User: Which surface of the Leptospira permease does this 68-residue minibinder cover?

Target: MVANPKTSDTKDKSVSKDSKTKIQTSYAKNRKLKTSSVVTSSSAALPPIILKNHKGNWKPLELLWEESSGAVAPEFRYAKKYLLITDTKKIYLTRRVIKNGKLVLDETKEIQPKMYQKWMIALFEKGIHQLPMEEIPEEQVTGISYNFVTFRFSSTKSKFYYQLDEINQPNWEKKKEIIDYIERMKP

Starting binder: QSEFDRLSSQQQDDILDDVADMTLSEIAQSPYGKNPGSDFYQGLREFKASWNARLRDDLGDEAVERRQ

Here is the predicted structure of the unmutated complex.
Amino acid sequence: MVANPKTSDTKDKSVSKDSKTKIQTSYAKNRKLKTSSVVTSSSAALPPIILKNHKGNWKPLELLWEESSGAVAPEFRYAKKYLLITDTKKIYLTRRVIKNGKLVLDETKEIQPKMYQKWMIALFEKGIHQLPMEEIPEEQVTGISYNFVTFRFSSTKSKFYYQLDEINQPNWEKKKEIIDYIERMKP
Amino acid sequence: QSEFDRLSSQQQDDILDDVADMTLSEIAQSPYGKNPGSDFYQGLREFKASWNARLRDDLGDEAVERRQ
Repeated sequence: MVANPKTSDTKDKSVSKDSKTKIQTSYAKNRKLKTSSVVTSSSAALPPIILKNHKGNWKPLELLWEESSGAVAPEFRYAKKYLLITDTKKIYLTRRVIKNGKLVLDETKEIQPKMYQKWMIALFEKGIHQLPMEEIPEEQVTGISYNFVTFRFSSTKSKFYYQLDEINQPNWEKKKEIIDYIERMKP
Repeated sequence: QSEFDRLSSQQQDDILDDVADMTLSEIAQSPYGKNPGSDFYQGLREFKASWNARLRDDLGDEAVERRQ
């Protein structure tokens, strides 16, 4: 339930996210990556992200990206789902893509540790762990697709959502940079 | 409210990193299961259940059955 830090909000889970004394998800954000000219320029060293626990097993990671066309005629439907997830000894990437109403990609592959490390370094450099924890609106518009990225690495959590074709969304430049990178992930 | 939420980020990481490698039976028999009626223990069970549900949705029941 509330294995999450909470700031600015009393939300305990992403649906009713973590509450109480808000412990923010700043773990590793300032120590391992050079992504921002404000913070990372002061980092003399580039410490590696610690991806394994003391037993040599992968720390728990879940990165989920979902984007879709919303309510359109079936022949125009598209949807994308990428899930990067660790399971003790292995790392998996699932990619499912529907394009023009047809399933054109549906695969799950084990990811090599070196590639996983490269992706995690890049994602932290882009600040995926530092974005505000956003909730999907309680009042949802029928027919609109709510696209999102959910990130959970050990106790560090972040979640944001976005809409297609909206240029004035909060933090859009950073969100787009992250989304574009995730889309390029492949085995 | 939760004892877990009052822990430092590092303590939280250490617990979740440890629990991620354990089965539910192992967690119950570990120091984390000392008070099985506690919100702390129930939160750890929820963490594991959520993880297993994600794996099942994308990797199928076999993947969940292979976990510790």

Advisor: It covers a patch of strands and neighbouring loops. Binder helix 2 lays acidic side chains along the target loops around K55, K59 and S154, while helix 4 rests on target P60, E62, L83 and I85. All structures and binding effects here are computed, not measured. Each round mutates the best design so far, the template.

User: L7W would impair recognition of the target. True?

Advisor: True, predicted recognition is severely impaired. Binder L7 sits in a loop without lasting target contact, and the tryptophan variant has no reliable pose, so contacts cannot explain the loss.

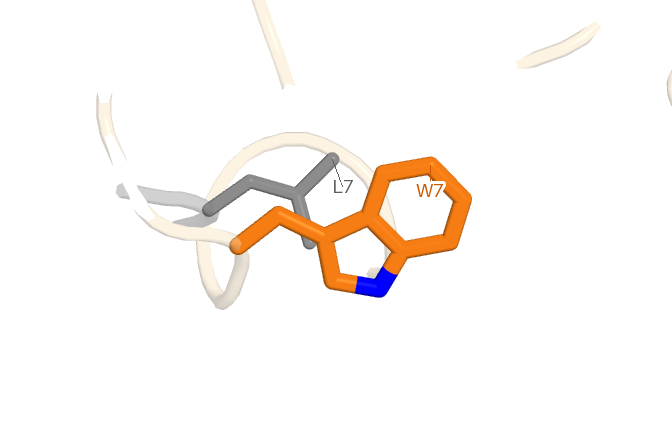
L7W on the earlier pose, with the old side chain gray and the new orange; target residues, blue elsewhere, are too distant to draw. These views use one predicted model apiece and draw its polar contacts as dashes; some don't hold up in repeat predictions, and the text doesn't count them.

User: Can R6L+D13L out-bind the template?

Advisor: No, it is predicted to fall far short, with no dependable placement. Binder R6 in helix 1 has no steady partner, but D13 in helix 2 hydrogen-bonds to target S154 and S155. Leucine's side chain cannot, a plausible cause, though not isolated.

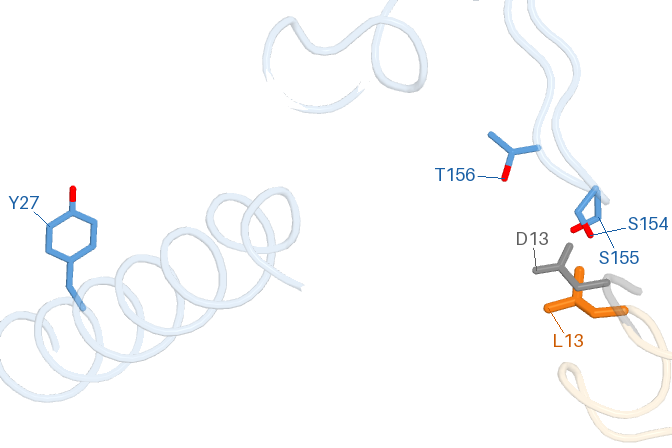
D13L beside target S154, S155 and T156.

User: Does L55V leave binding intact?

Advisor: No, it impairs predicted binding. Binder L55 in helix 4 rests against target I85, which valine only grazes. This hydrophobic contact probably needs leucine's reach.

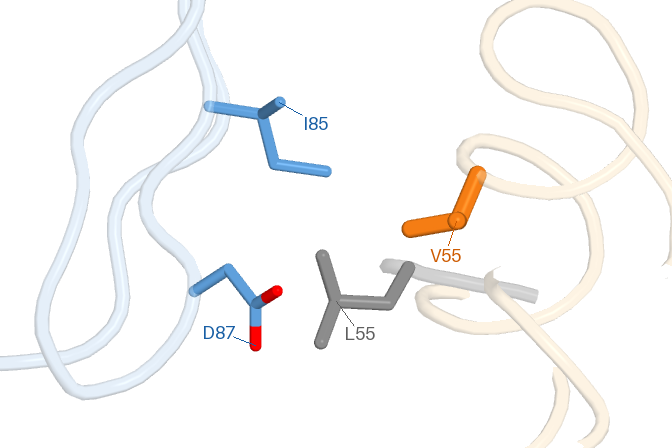
L55V with target I85 and D87.

User: Does D17A+W51Q tend to improve or spoil binding?

Advisor: It spoils predicted binding badly, leaving no credible pose. Binder D17 forms a salt bridge with target K59 and a hydrogen bond with S154. Binder W51 covers target P60, L61, E62 and I85 and bonds to the T86 backbone. Either loss could be responsible.

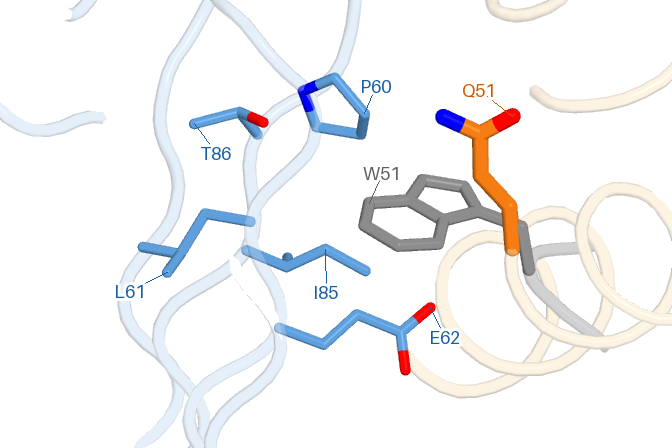
W51Q among target P60, L61, E62, I85 and T86.

User: Q12N+S50W+R66M would impair recognition. True?

Advisor: True, modelled recognition drops sharply, and no reliable pose emerges. Binder Q12 and R66 only brush target S155 and Y92, respectively, and binder S50 has no steady partner, so the contacts leave this unexplained.

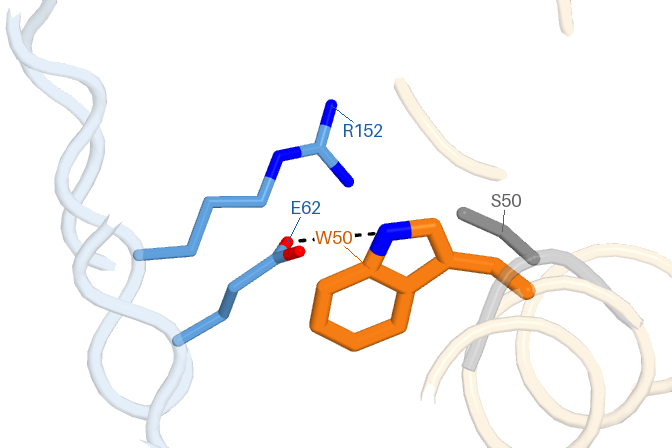
S50W near target E62 and R152.

User: Can S9K+D57E out-bind the template?

Advisor: Yes, it is predicted to, and it becomes the template. In helix 2, binder S9 only grazes target S155, whereas the longer lysine hydrogen-bonds to S155 and T156. In helix 4, E57 just reaches target K81. The binder shifts, and its D13 loses hydrogen bonds to target S154. Added reach may help at either position.

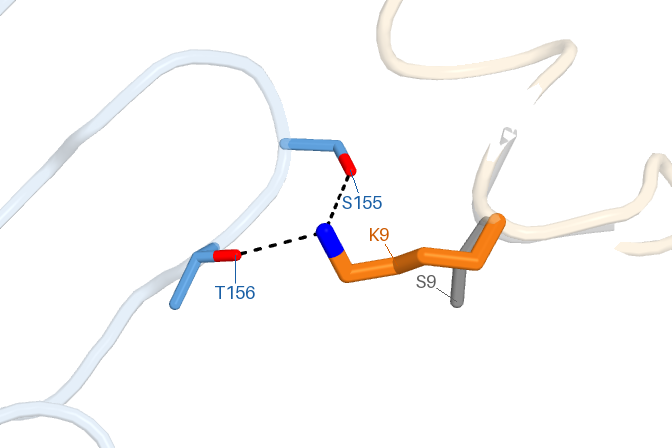
S9K with target S155 and T156, the old binder laid onto the new pose.

User: Does D58A leave binding intact?

Advisor: Yes, and predicted binding improves, so A58 is kept. This helix 4 position gives up a salt bridge with target K81 and packing on L83, but its backbone now hydrogen-bonds to target T108. The smaller side chain may let the helix settle better, although binder R54 leaves target I85 and binder R67 loses a bond to target T88.

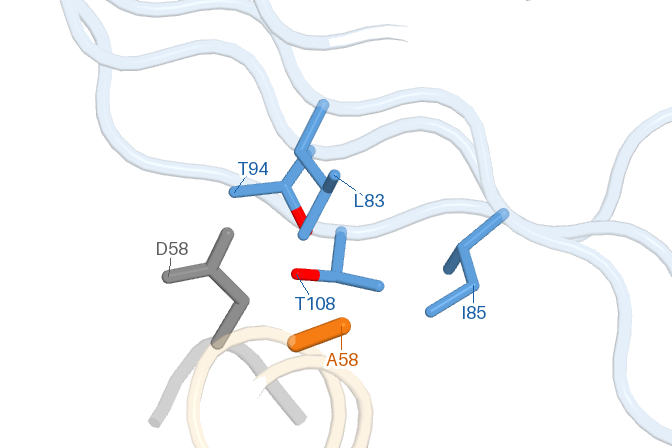
D58A with target L83, I85, T94 and T108, the old binder laid onto the new pose.

User: Does K9N+A20H tend to improve or spoil binding?

Advisor: Seemingly neither, in the prediction, so the template stays. Binder N9 loses lysine's bonds to target S155 and T156. Binder H20 keeps alanine's contact with target P60 and adds hydrogen bonds to T86. Loss and gain may cancel.

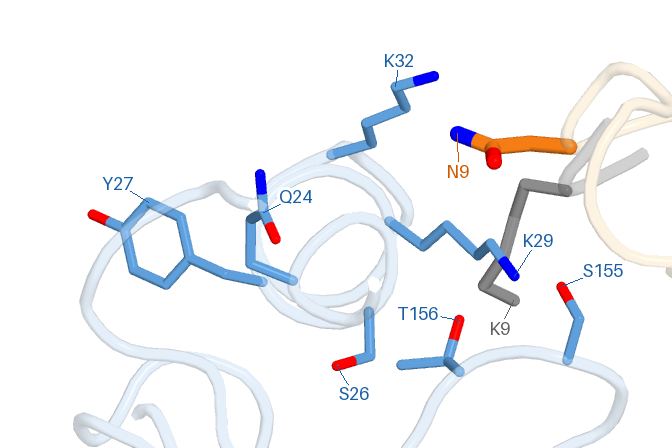
K9N with nearby target residues, including S155 and T156.

User: D21I+R67A would impair recognition. True?

Advisor: True, predicted recognition suffers. Binder I21 lies against target N57 and T88 but lacks aspartate's hydrogen bonds to N53 and N57. In helix 5, A67 loses arginine's salt bridge with target D87. Either polar loss could matter.

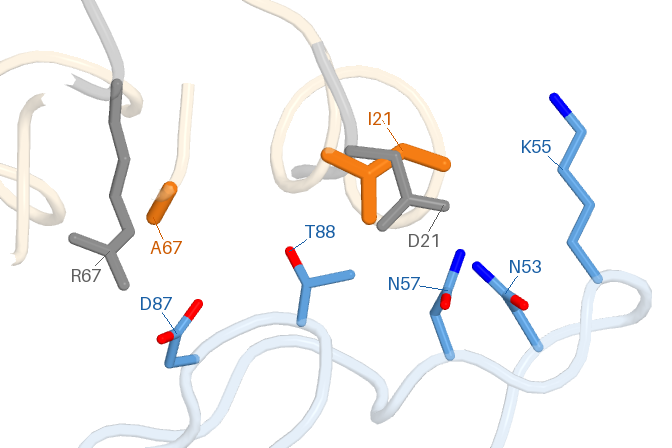
D21I+R67A with target N53, N57, D87 and T88, the old binder laid onto the new pose.

User: Can R6K+A20K+E57D out-bind the template?

Advisor: No, its computed binding falls far short. Binder position 6 remains unengaged, and D57 keeps the salt bridge that the template's E57 makes with target K81. Binder K20 adds a bond to the target W58 backbone, but the pose moves, breaking binder D17's bridge to target K59 and binder W51's packing on target E62. A long, positive side chain near K59 may be the trouble.

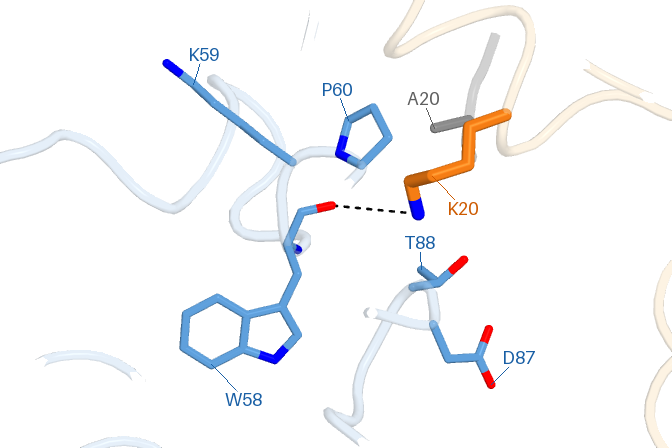
A20K beside target W58, K59 and P60.

User: Does L16I+E57Q+L59F leave binding intact?

Advisor: No, predicted binding weakens. Binder I16 adds contact with target S154, and binder F59 spreads from target Y92 onto I85 and T108. However, neutral Q57 loses the bridge to target K81, and the shifted binder loses hydrogen bonds to target T86 and T108. The extra packing apparently cannot compensate.

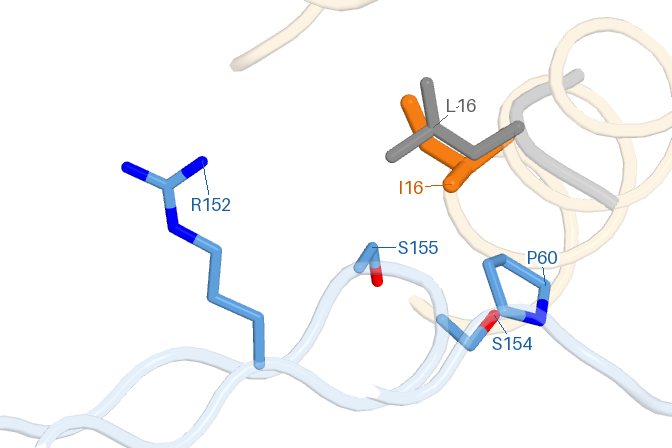
L16I with target P60, R152, S154 and S155.

User: Would E57Y+L59I tend to improve or spoil binding?

Advisor: It is expected to do neither, and the template stands. Binder Y57 trades the salt bridge for packing against target K81, L83 and T94, while binder I59 meets target Y92 as leucine does. The ring's surface may offset the lost charge pair.

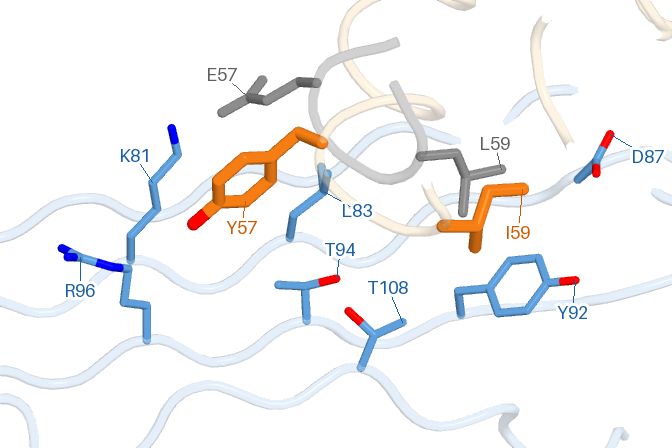
E57Y+L59I with target K81, L83, Y92 and T94.

User: R54Y+R67K would impair recognition. True?

Advisor: Not true; predicted recognition stays steady, and neither mutation is kept. In helix 4, Y54 loses arginine's bridge to target E62 but lies across E62, L64 and L83. Binder K67, still positive, pairs with target D87 and bonds to T88. These exchanges seem to balance.

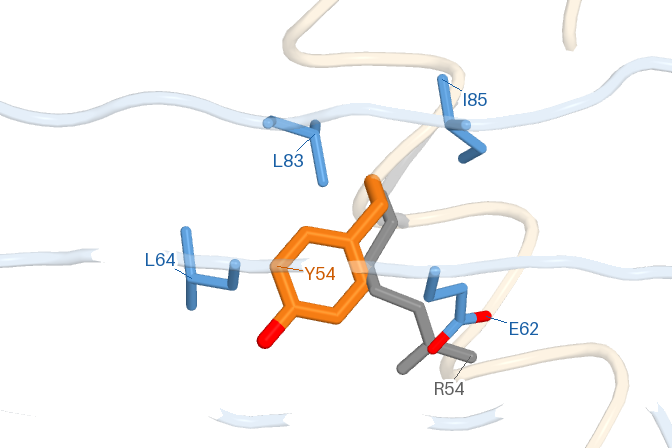
R54Y with target E62, L64, L83 and I85.

User: Can E3D+Q11M+D18Y out-bind the template?

Advisor: No, it falls far short in the prediction. Binder positions 3 and 11 have no lasting contacts before or after. Binder D18 skims target H54 and K55, and tyrosine skims only K55. Losing negative charge there might matter, but the contacts hardly explain so large a drop.

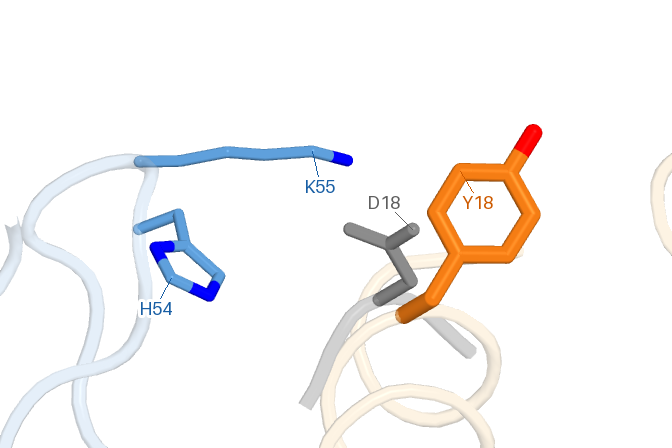
D18Y beside target H54 and K55.

User: Does F47E+A58S leave binding intact?

Advisor: No, modelled binding is impaired. In helix 4, E47 replaces phenylalanine's packing on target P60 and R152 with a salt bridge to R152. Binder S58 keeps the backbone bond to target T108 and adds one to T94. The new polar contacts may not repay the lost ring, though neither mutation is isolated.

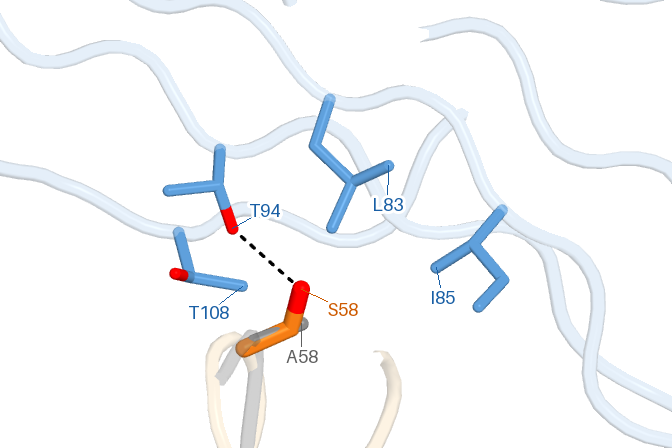
A58S with target L83, I85, T94 and T108.

User: Does R6A+K9P+W51Q tend to improve or spoil binding?

Advisor: It improves predicted binding and becomes the template. Binder position 6 stays unengaged, P9 drops lysine's hydrogen bonds, and Q51 only brushes target P60, E62 and I85. In the shifted pose, binder D21 bonds to target T88, and binder R54 regains target I85 while losing its bridge to E62. These contacts do not readily explain the gain. Since W51Q is tolerated here, D17A looks the likelier cause of their earlier joint loss, though the backgrounds differ.

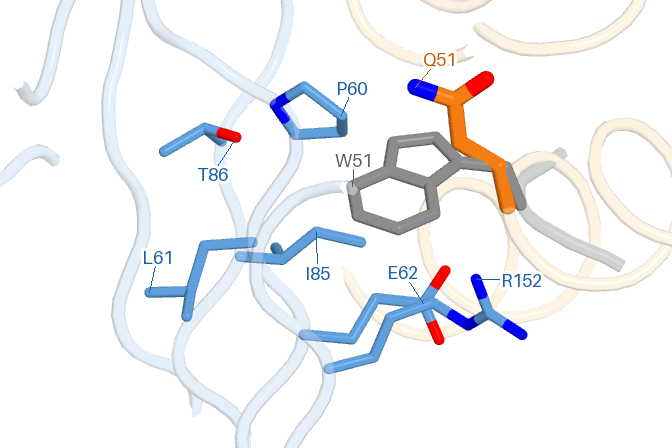
W51Q with target P60, E62, I85, T86 and R152.

User: Which design is best overall, and what does this target want?

Advisor: The best carries R6A+S9P+W51Q+D57E+D58A. It is predicted to bind far better than the start, with a confidently modelled interface.

Final binder: QSEFDALSPQQQDDILDDVADMTLSEIAQSPYGKNPGSDFYQGLREFKASQNARLREALGDEAVERRQ

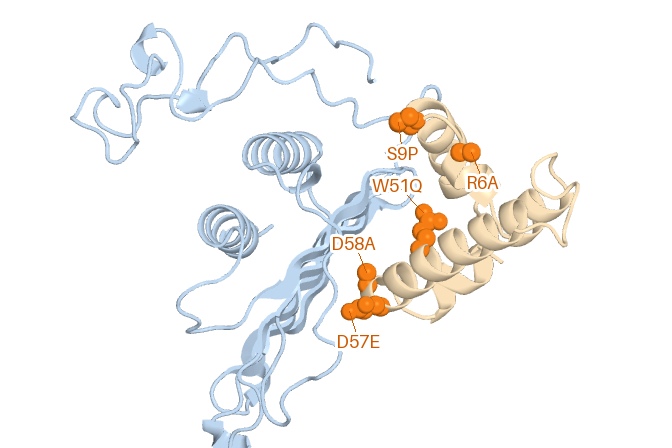
The final complex, target pale blue and binder pale orange, with side chains that differ from the start as orange spheres.

On helix 2, the predictions favor acidic, hydrogen-bonding side chains: D13 for target S154 and S155, D17 for target K59, D18 for target K55, and D21 for target N53, N57 and T88. On helix 4, they favor aromatic F47 against target P60 and R152, leucine's reach at 55 for target I85, an aliphatic residue at 59 for target Y92, and small A58 beside target T108. Binder position 57 accepts glutamate or tyrosine near target K81, 54 accepts arginine or tyrosine, and 67 suits a positive charge facing target D87. Binder W51 is dispensable in the final setting.

They disfavor tryptophan at binder position 7, valine at 55 and aspartate at 58. Less certainly, because those mutations come in groups, they also disfavor lysine at 20, a charge at 47, and removing helix 2's target-facing aspartates.